The target was an alpha/beta hydrolase from Streptomyces, possibly a single domain of the full protein. Every structure and every binding outcome described here was computed, and none was measured.

Target sequence: MVVAHSLGTVVAYEALCAERRHRDLTLVTLGSPLGIRNLVLDRLDPAPLSGRARWPGAVRAWTNVADGSDVVALVPELAPAFGEAVRDVRVHNGTHAHDARPYLTAAETGRAIAEALGMPGA

Starting nanobody, numbered sequentially along the chain: QVQLVESGGGLVQPGGSLRLSCAASGFPGEVIALAWFRQAPGKEREGVSWLIEFFGLTTYVDSVKDRFTISRHNANNTVYLQMNMLKPEDTAIYYCAAVELGTDADLEGGIDYWGQGTQVTVSS

Predicted structure:
């Protein structure tokens, strides 16, 4: 499992695309800029092909969590660019919409982490 | 450097209680989950209890439900496992485990860090 926030989601995405070992990882992205065209999406390694980004081969499941007021998550839904298997989830973080702690307190984030850890009753 | 150090293991009679402690230090980032695992002789390591930080979700494997309690002390960065009504089948090495934000977890349940373990023996 990889849980990443903000610009760390770009580092995580590129590292997971470069992973050559067979891994069935869960990716959880919090407040991700990955969907921002021209500034982030089009500069990824590997680069998108015709506006379609590569699905990371090491990843089995991807949950993307975004607050609509988070200026870094300007494109809060990643499924259109990264594939329909991305589970896009909206949350409401309050006044510090981009901060990691509000994202981590969200029930949707906690459930995604619990599922990835194989917690009973998840 | 990251360290997880377990303590509080020992020999106890059936029906007794023990409290395990895990002192966590050296994490450069946020710890997002804590867990206890155990390994009995000749068996695979199994998850016992989990704590999801911030959200505060805790859960237990069915065999220890209502007997074991995971908790965290915020002031000293320590996680506990209170074990009550101990049975001979609870005999194992108990491991503290942690997941950090932004790290690449290993293949074993997505855990980034493991302690050295503490022995619990339940015997009459």
């Amino acid at each position: 499992m990889v849980v990443a926030h903000s610009l760390g989601t770009v580092v995580a995405y590129e590292a997971l695309c470069a992973e050559r070992r067979h891994r069935d990882l869960t990716l959880v992205t919090l407040g991700s800029p990955l969907g921002i065209r021209n500034l982030v999406l089009d500069r990824l390694d590997p680069a998108p092909l015709s506006g379609r980004a590569r699905w990371p081969g090491a990843v089995r499941a991807w949950t993307n969590v975004a607050d609509g007021s988070d200026v870094v998550a300007l494109v809060p839904e990643l499924a259109p660019a990264f594939g329909e298997a991305v589970r896009d989830v909206r949350v409401h973080n309050g006044t510090h919409a981009h901060d990691a702690r509000p994202y981590l307190t969200a029930a949707e984030t906690g459930r995604a982490i619990a599922e990835a850890l194989g917690m009973p009753g998840a | 450097q990251v360290q997880l150090v377990e303590s509080g293991g020992g020999l106890v009679q059936p029906g007794g209680s023990l409290r395990l402690s895990c002192a966590a230090s050296g994490f450069p980032g946020e710890v997002i989950a804590l867990a206890w695992f155990r390994q009995a002789p000749g068996k695979e390591r199994e998850g016992v209890s989990w704590l999801i930080e911030f959200f505060g979700l805790t859960t237990y494997v069915d065999s220890v439900k209502d007997r074991f309690t995971i908790s965290r002390h915020n002031a000293n960065n320590t996680v506990y496992l209170q074990m009550n009504m101990l049975k001979p089948e609870d005999t194992a090495i108990y491991y503290c485990a942690a997941v950090e934000l932004g790290t690449d977890a290993d293949l074993e349940g997505g855990i980034d860090y493991w302690g050295q373990g503490t022995q619990v023996t339940v015997s009459s």

The first candidate carried F54E/D104T, and the likely effect of this pair is that binding gets much weaker. Phe54, in CDR2, had packed against target residues Arg101, Leu104 and Thr105, while Asp104, in CDR3, had formed a salt bridge with the target's Arg23. Neither new side chain could be placed with confidence. Glu54 probably offered a poor replacement for an aromatic ring beside Leu104, although the two swaps were not separated. The starting design remained the baseline.

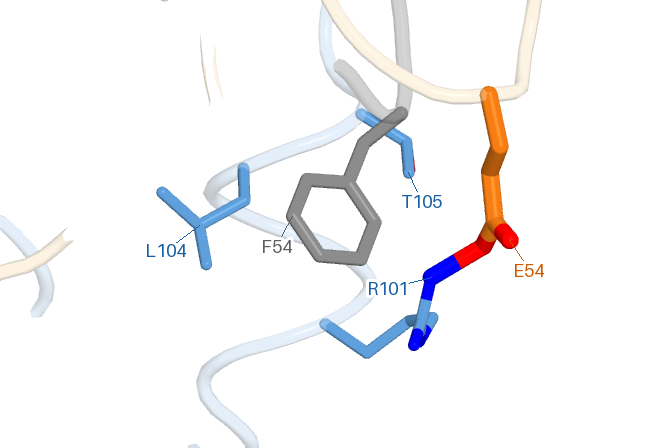
Close-up of F54E, with the old side chain in gray, the new one in orange and target residues Arg101, Leu104 and Thr105 in blue. The close-ups each come from a single predicted structure, whose polar contacts are dashed; the discussion ignores those that don't recur across predictions.

The second candidate combined F54G/F55W/D106I. With these swaps applied, binding to the target is presumably reduced, and by a large margin. In the baseline, Phe55 sat next to Phe54 in CDR2 and packed on the target's Ala107 and Gly110; Asp106, in CDR3, made only slight contact with the target's Arg23. The model gave no reliable position for any of the three replacements. One plausible contributor is Gly54, which has no side chain to cover Leu104. The baseline was unchanged.

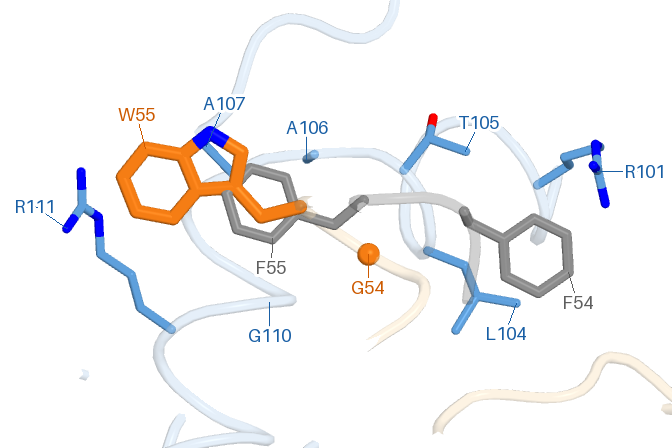
Close-up of F54G and F55W, drawn with target residues Arg101, Leu104, Thr105, Ala106, Ala107, Gly110 and Arg111.

The third candidate kept two of those swaps and exchanged the other, giving F54G/F55W/D104T. Binding of the target by this binder was predicted to deteriorate strongly. The Phe54 contacts with Arg101, Leu104 and Thr105 were again at stake, as were those of Phe55 with Ala107 and Gly110, and D104T also removed the charge that had paired with the target's Arg23. No dependable arrangement emerged for the new residues. The loss of the Phe54 ring may again have contributed, but the candidate cannot divide the blame. The baseline stayed in place.

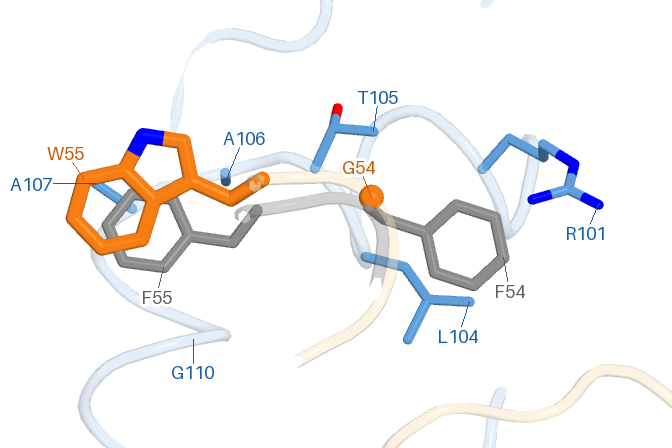
Close-up of F54G and F55W, drawn with target residues Arg101, Leu104, Thr105, Ala106, Ala107 and Gly110.

The fourth candidate, F54G/D104T, left Phe55 intact. Basically, this pair pushes predicted binding sharply downward. It removed the aromatic side chain facing the target's Arg101, Leu104 and Thr105 together with the acidic partner of the target's Arg23, and the modelled contacts at both positions became uncertain. Threonine is uncharged and so cannot replace the salt bridge, which may have added to the cost of Gly54. The baseline was retained.

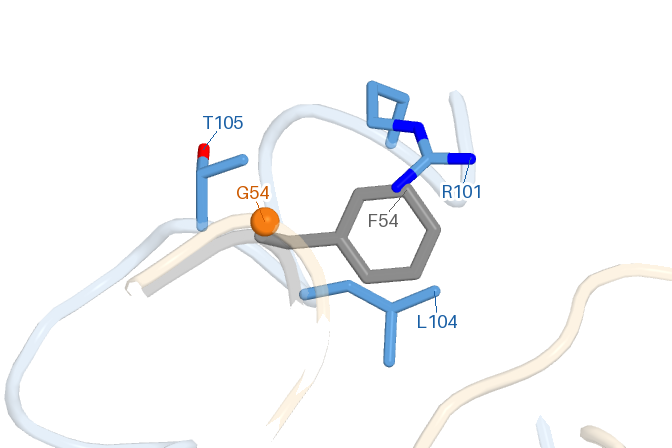
Close-up of F54G, drawn with target residues Arg101, Leu104 and Thr105.

The fifth candidate turned to other positions with I32Y/G102E/D104E. Honestly, this mutant looks like a large step backward in the predictions. Ile32, in CDR1, had packed on the target's Val3 and Leu104, and Gly102, in CDR3, had shared a backbone-to-backbone hydrogen bond with Val3. D104E preserved the negative charge opposite Arg23. None of the three new residues settled into a trustworthy position. A likely difficulty is the bulky, charged side chain introduced at Gly102, where there had been none. The baseline did not change.

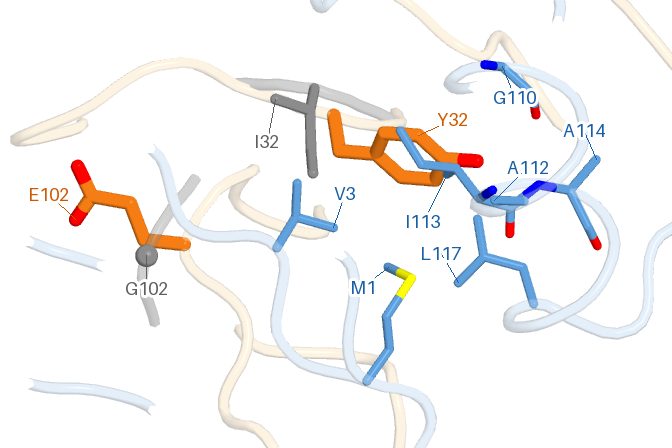
Close-up of I32Y and G102E, laid onto the earlier design's pose, with target residues Met1, Val3, Gly110, Ala112, Ile113, Ala114 and Leu117.

The sixth candidate carried E30D/F54N/L101I, and its likely effect is that binding gets much weaker. Glu30, in CDR1, had formed a salt bridge with the target's Arg101; Phe54 had covered Arg101, Leu104 and Thr105; and Leu101, in CDR3, had packed on the target's Val3 and Ala4. E30D kept the charge on a shorter side chain, and L101I kept a greasy residue of similar size. F54N was the more drastic change in character, and its polar side chain probably suited Leu104 poorly. The predicted complex was too uncertain to show which swap mattered most, and the baseline was kept.

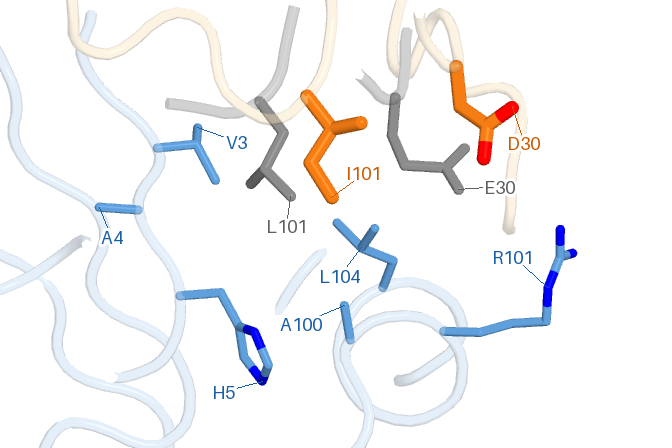
Close-up of E30D and L101I, drawn with target residues Val3, Ala4, His5, Ala100, Arg101 and Leu104.

The seventh candidate was F54Y/L57I/A105N. With these swaps applied, binding to the target is presumably reduced, again by a wide margin. Tyr54 retained an aromatic ring near Arg101, Leu104 and Thr105 but added a hydroxyl. Leu57, in CDR2, had packed on the target's Met119, and isoleucine is similarly hydrophobic. Ala105, in CDR3, had used its backbone to hydrogen-bond with Arg23. All three new contacts were left unresolved, and the old ones do not explain so large a drop from such moderate changes. The baseline stood.

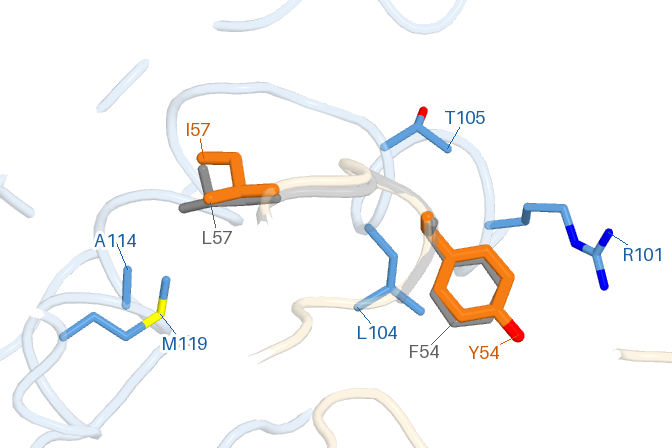
Close-up of F54Y and L57I, drawn with target residues Arg101, Leu104, Thr105, Ala114 and Met119.

The eighth candidate, T103S/D106I, altered only CDR3. Binding of the target by this binder was predicted to deteriorate strongly. Thr103 had made light contact with the target's Met1 and Val2, and Asp106 had lightly touched Arg23. Serine is close to threonine in character, whereas D106I replaced an acidic residue near a basic one with a hydrophobic residue. That loss of charge may have hurt, but such weak starting contacts hardly account for the scale of the decline. The baseline was carried on as before.

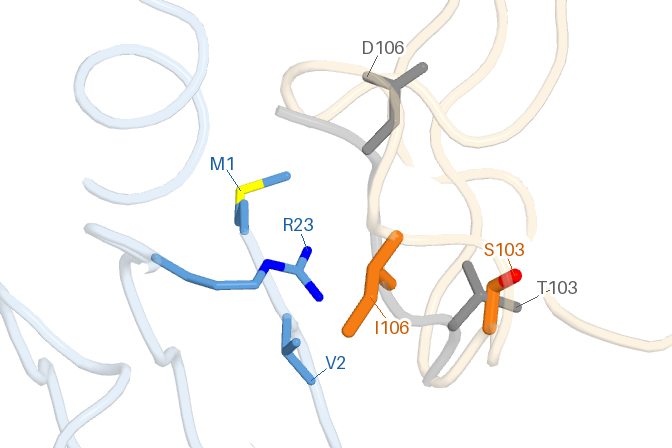
Close-up of T103S and D106I, laid onto the earlier design's pose, with target residues Met1, Val2 and Arg23.

The ninth candidate paired F55W with D106I. Basically, F55W/D106I pushes predicted binding sharply downward. Phe55 had packed on the target's Ala107 and Gly110, and the tryptophan replacing it was also aromatic but larger. At position 106, isoleucine again removed the negative charge near Arg23, which is a possible reason for the loss. Neither swap was tested alone here, and the new contacts could not be assigned with confidence. The baseline held.

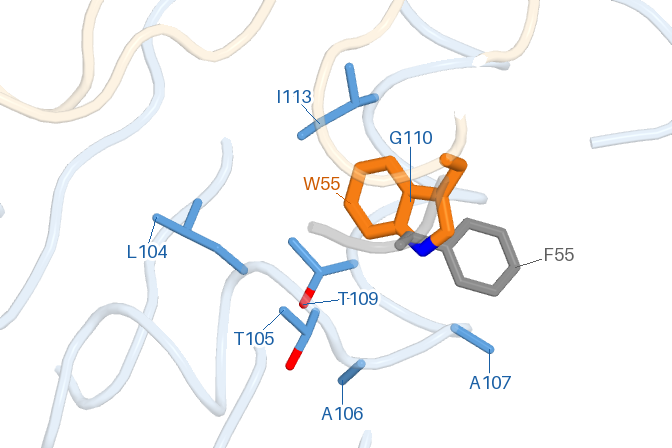
Close-up of F55W, drawn with target residues Leu104, Thr105, Ala106, Ala107, Thr109, Gly110 and Ile113.

The tenth candidate was the single swap F54S. Honestly, it looks like a large step backward in the predictions. With nothing else altered, the decline could be assigned to position 54. Phe54 had packed on the target's Arg101, Leu104 and Thr105; Ser54 is small and polar, so it probably could not cover the same surface. Its own contacts remained unclear in the model. The baseline was still the starting design.

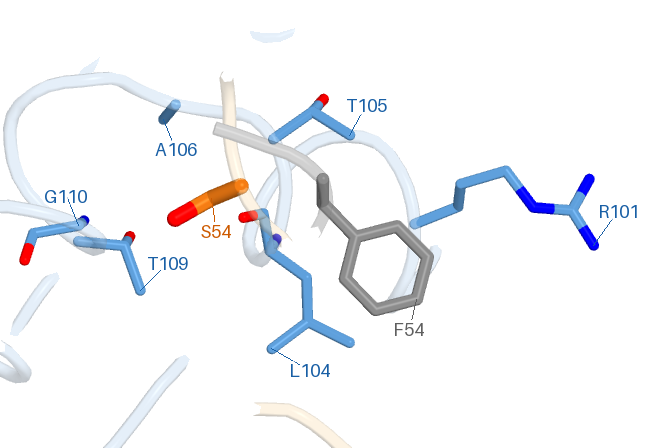
Close-up of F54S, drawn with target residues Arg101, Leu104, Thr105, Ala106, Thr109 and Gly110.

The eleventh candidate carried L57Y/D104T/I111M, and the likely effect is that binding gets stronger. Tyr57 still packed on the target's Met119, as Leu57 had. Thr104 gave up the salt bridge with Arg23 and made no lasting contact of its own. Met111, in CDR3, lightly touched the target's Leu117, where Ile111 had made no steady contact. That small hydrophobic gain may have helped, but the contacts do not fully explain the improvement, and the three swaps were not separated. This candidate became the new baseline.

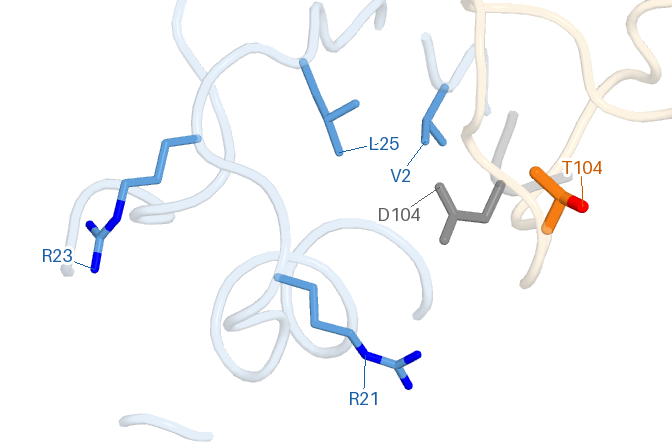
Close-up of D104T, drawn with target residues Val2, Arg21, Arg23 and Leu25.

The twelfth candidate made one swap in that baseline, L101W. With it applied, binding to the target is presumably reduced, and heavily. Leu101 had packed on the target's Val3, Ala4 and His5. Trp101 remained hydrophobic but was much bulkier, and the model could not place it reliably. Its size was probably a poor match for the space leucine had filled. The baseline remained the L57Y/D104T/I111M design.

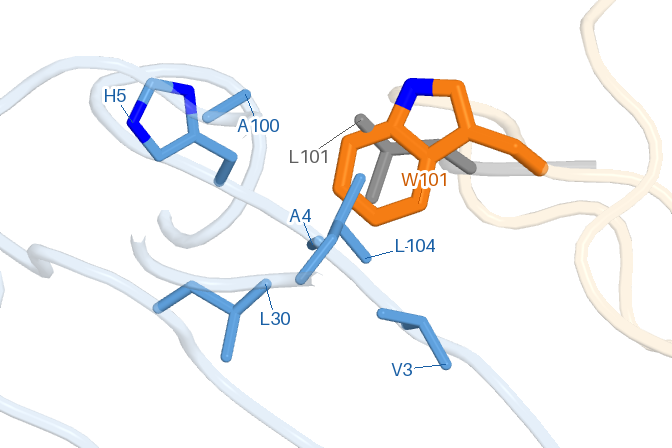
Close-up of L101W, drawn with target residues Val3, Ala4, His5, Leu30, Ala100 and Leu104.

The thirteenth candidate was F54P/V99T/L107G. Binding of the target by this binder was predicted to deteriorate, plainly though not drastically. Pro54 kept contact with the target's Leu104 and Thr105 but lost Arg101. In CDR3, Thr99 touched Met1 more lightly than Val99 had, and Gly107 abandoned the packing of Leu107 on His22 and Leu25. New contacts appeared too: a backbone-to-backbone hydrogen bond between Ala105 and Met1, and a salt bridge between Asp106 and Arg23. The lost hydrophobic contact probably outweighed these gains. The baseline was not replaced.

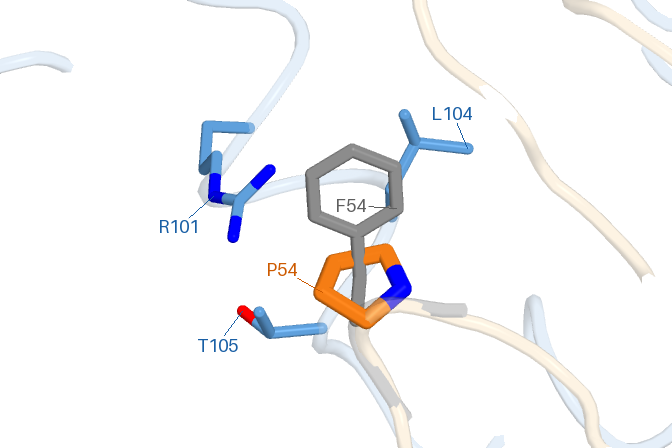
Close-up of F54P, drawn with target residues Arg101, Leu104 and Thr105.

The fourteenth candidate was the single swap T59V, in CDR2. Basically, T59V pushes predicted binding sharply downward. Thr59 had packed on the target's Met119 while its side chain hydrogen-bonded to the backbone of Pro120. Val59 packed on both residues, and the binder's Tyr57 gained contact with the target's Ala114, yet the hydrogen bond was gone. Valine has no polar group to make it, which is the likeliest reason for the loss. The baseline was kept.

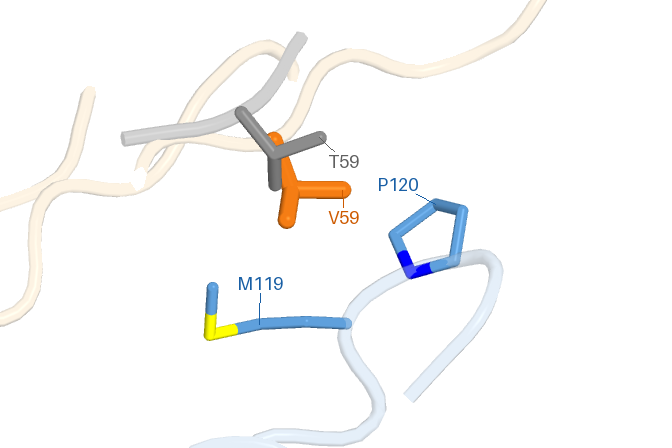
Close-up of T59V, drawn with target residues Met119 and Pro120.

The fifteenth candidate was G102L alone. Honestly, this mutant looks like a large step backward in the predictions. Leu102 preserved the backbone-to-backbone hydrogen bond with the target's Val3 and even added packing on Val2 and Ala4. The listed contacts therefore do not explain the decline; a side chain at this position may carry a cost they do not show. The baseline was unchanged.

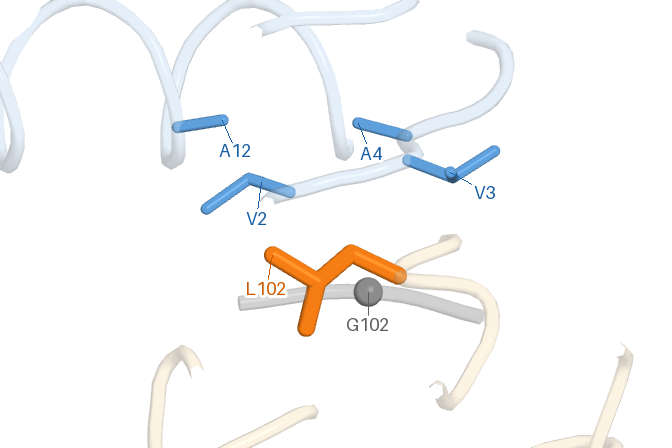
Close-up of G102L, drawn with target residues Val2, Val3, Ala4 and Ala12.

The sixteenth candidate placed F55W by itself in the baseline, and the likely effect is that binding gets stronger. Trp55 kept the contacts of Phe55 with the target's Ala107 and Gly110 and extended them to Arg111. The larger aromatic surface probably accounts for the gain. The same swap had appeared in three failing combinations, always in the starting design and always with other changes. This candidate became the new baseline.

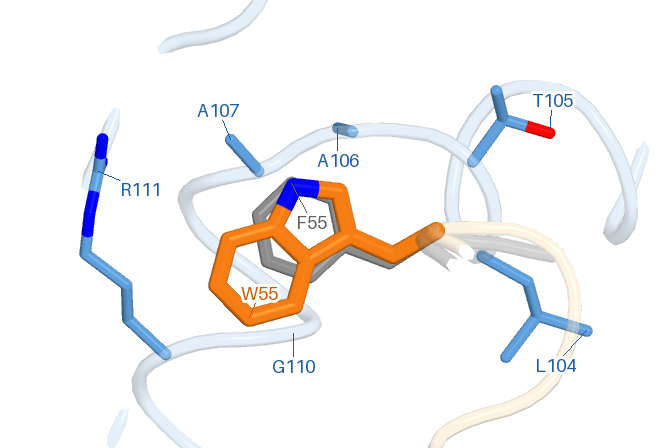
Close-up of F55W, drawn with target residues Leu104, Thr105, Ala106, Ala107, Gly110 and Arg111.

The seventeenth candidate combined I32V/G102A/E108A. With these swaps applied, binding to the target is presumably reduced, by a plain margin. Val32 held on to Leu104 and reached Ile113 but lost Val3. Ala102 kept its backbone hydrogen bond with Val3 and gained packing on Ala4, while position 108, in CDR3, had no steady target contact before or after. Elsewhere, the binder's Ile52 lost its packing on the target's Gly110 and Ala114. Valine's smaller side chain may have contributed, though no swap was isolated. The baseline remained the design with Trp55.

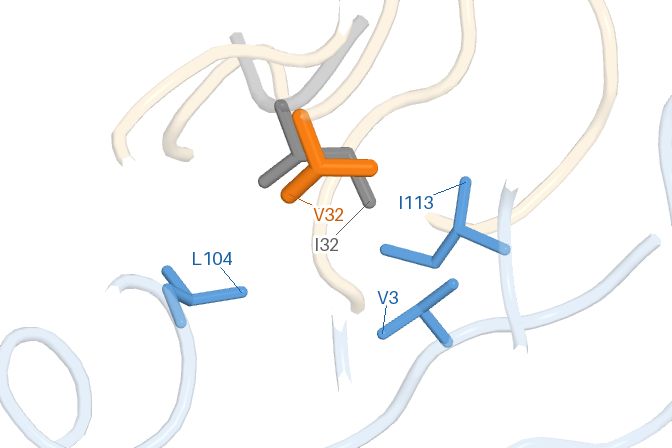
Close-up of I32V, drawn with target residues Val3, Leu104 and Ile113.

The eighteenth candidate carried V31I/D112N. Binding of the target by this binder was predicted to improve. Ile31, in CDR1, had no steady target contact, and neither had Val31. Asn112, in CDR3, formed a side-chain hydrogen bond to the backbone of the target's Met1, which Asp112 had only grazed. Thr104 also gained packing on Ala12, and Asp106 gained a side-chain hydrogen bond to the Met1 backbone as well as packing on Leu25. The added polar contacts at Met1 probably helped, although the two swaps were made together. This candidate became the last baseline.

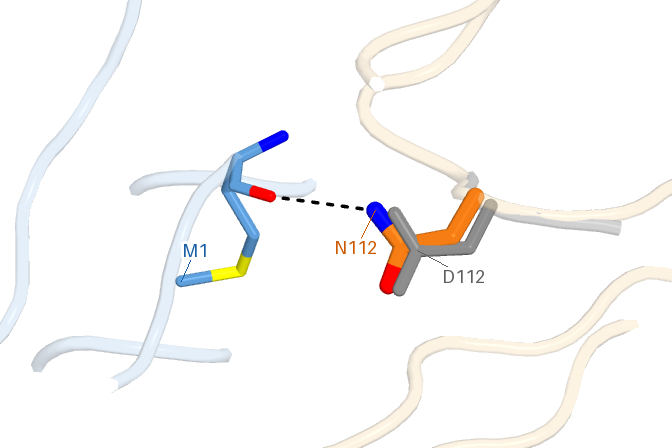
Close-up of D112N, drawn with target residue Met1.

The best design overall therefore carried V31I/F55W/L57Y/D104T/I111M/D112N relative to the start, and its predicted binding was far stronger than that of the starting nanobody.

Final nanobody: QVQLVESGGGLVQPGGSLRLSCAASGFPGEIIALAWFRQAPGKEREGVSWLIEFWGYTTYVDSVKDRFTISRHNANNTVYLQMNMLKPEDTAIYYCAAVELGTTADLEGGMNYWGQGTQVTVSS

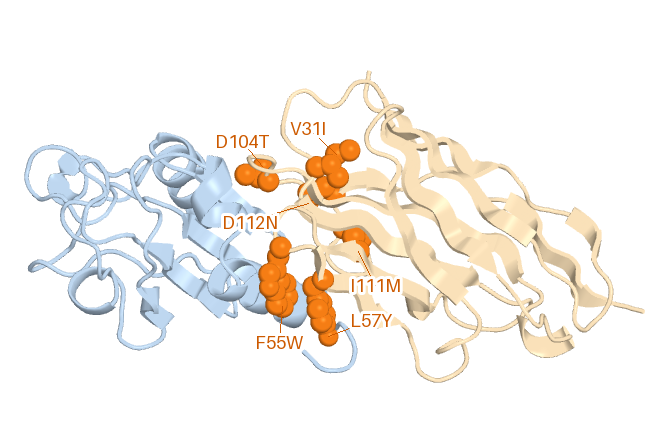
The whole final complex, with the target in pale blue, the binder in pale orange and the side chains that differ from the start as orange spheres.

The predictions favor a binder that covers this target's hydrophobic surface with well-sized side chains and adds a few hydrogen bonds at its edges. In CDR2, position 54 favors phenylalanine against Arg101 and Leu104: every replacement tried there accompanied a loss, though only serine was tested alone. Position 55 favors a large aromatic, with tryptophan reaching Ala107, Gly110 and Arg111. Position 59 favors threonine, which combines packing on Met119 with a hydrogen bond to the Pro120 backbone; hydrophobic contact alone did not suffice. Tyrosine at 57 is compatible with Met119, but its separate contribution is unknown.

In CDR3, position 101 favors leucine against Val3 and Ala4, and tryptophan there is best avoided. Position 102 favors glycine: leucine alone was costly, and glutamate and alanine appeared only in losing combinations. Asparagine at 112 and aspartate at 106 both hydrogen-bond to the Met1 backbone in the final model, and isoleucine at 106 appeared only in failures, never alone. The salt bridge from Asp104 to Arg23 seems dispensable, since threonine at 104 was part of an improved design. In CDR1, isoleucine at 32 packs on Val3 and Leu104, and neither tyrosine nor valine was favored in the combinations that included them. The main things to avoid are small or polar residues at 54, side chains at 102, and the loss of the hydrogen bond at 59.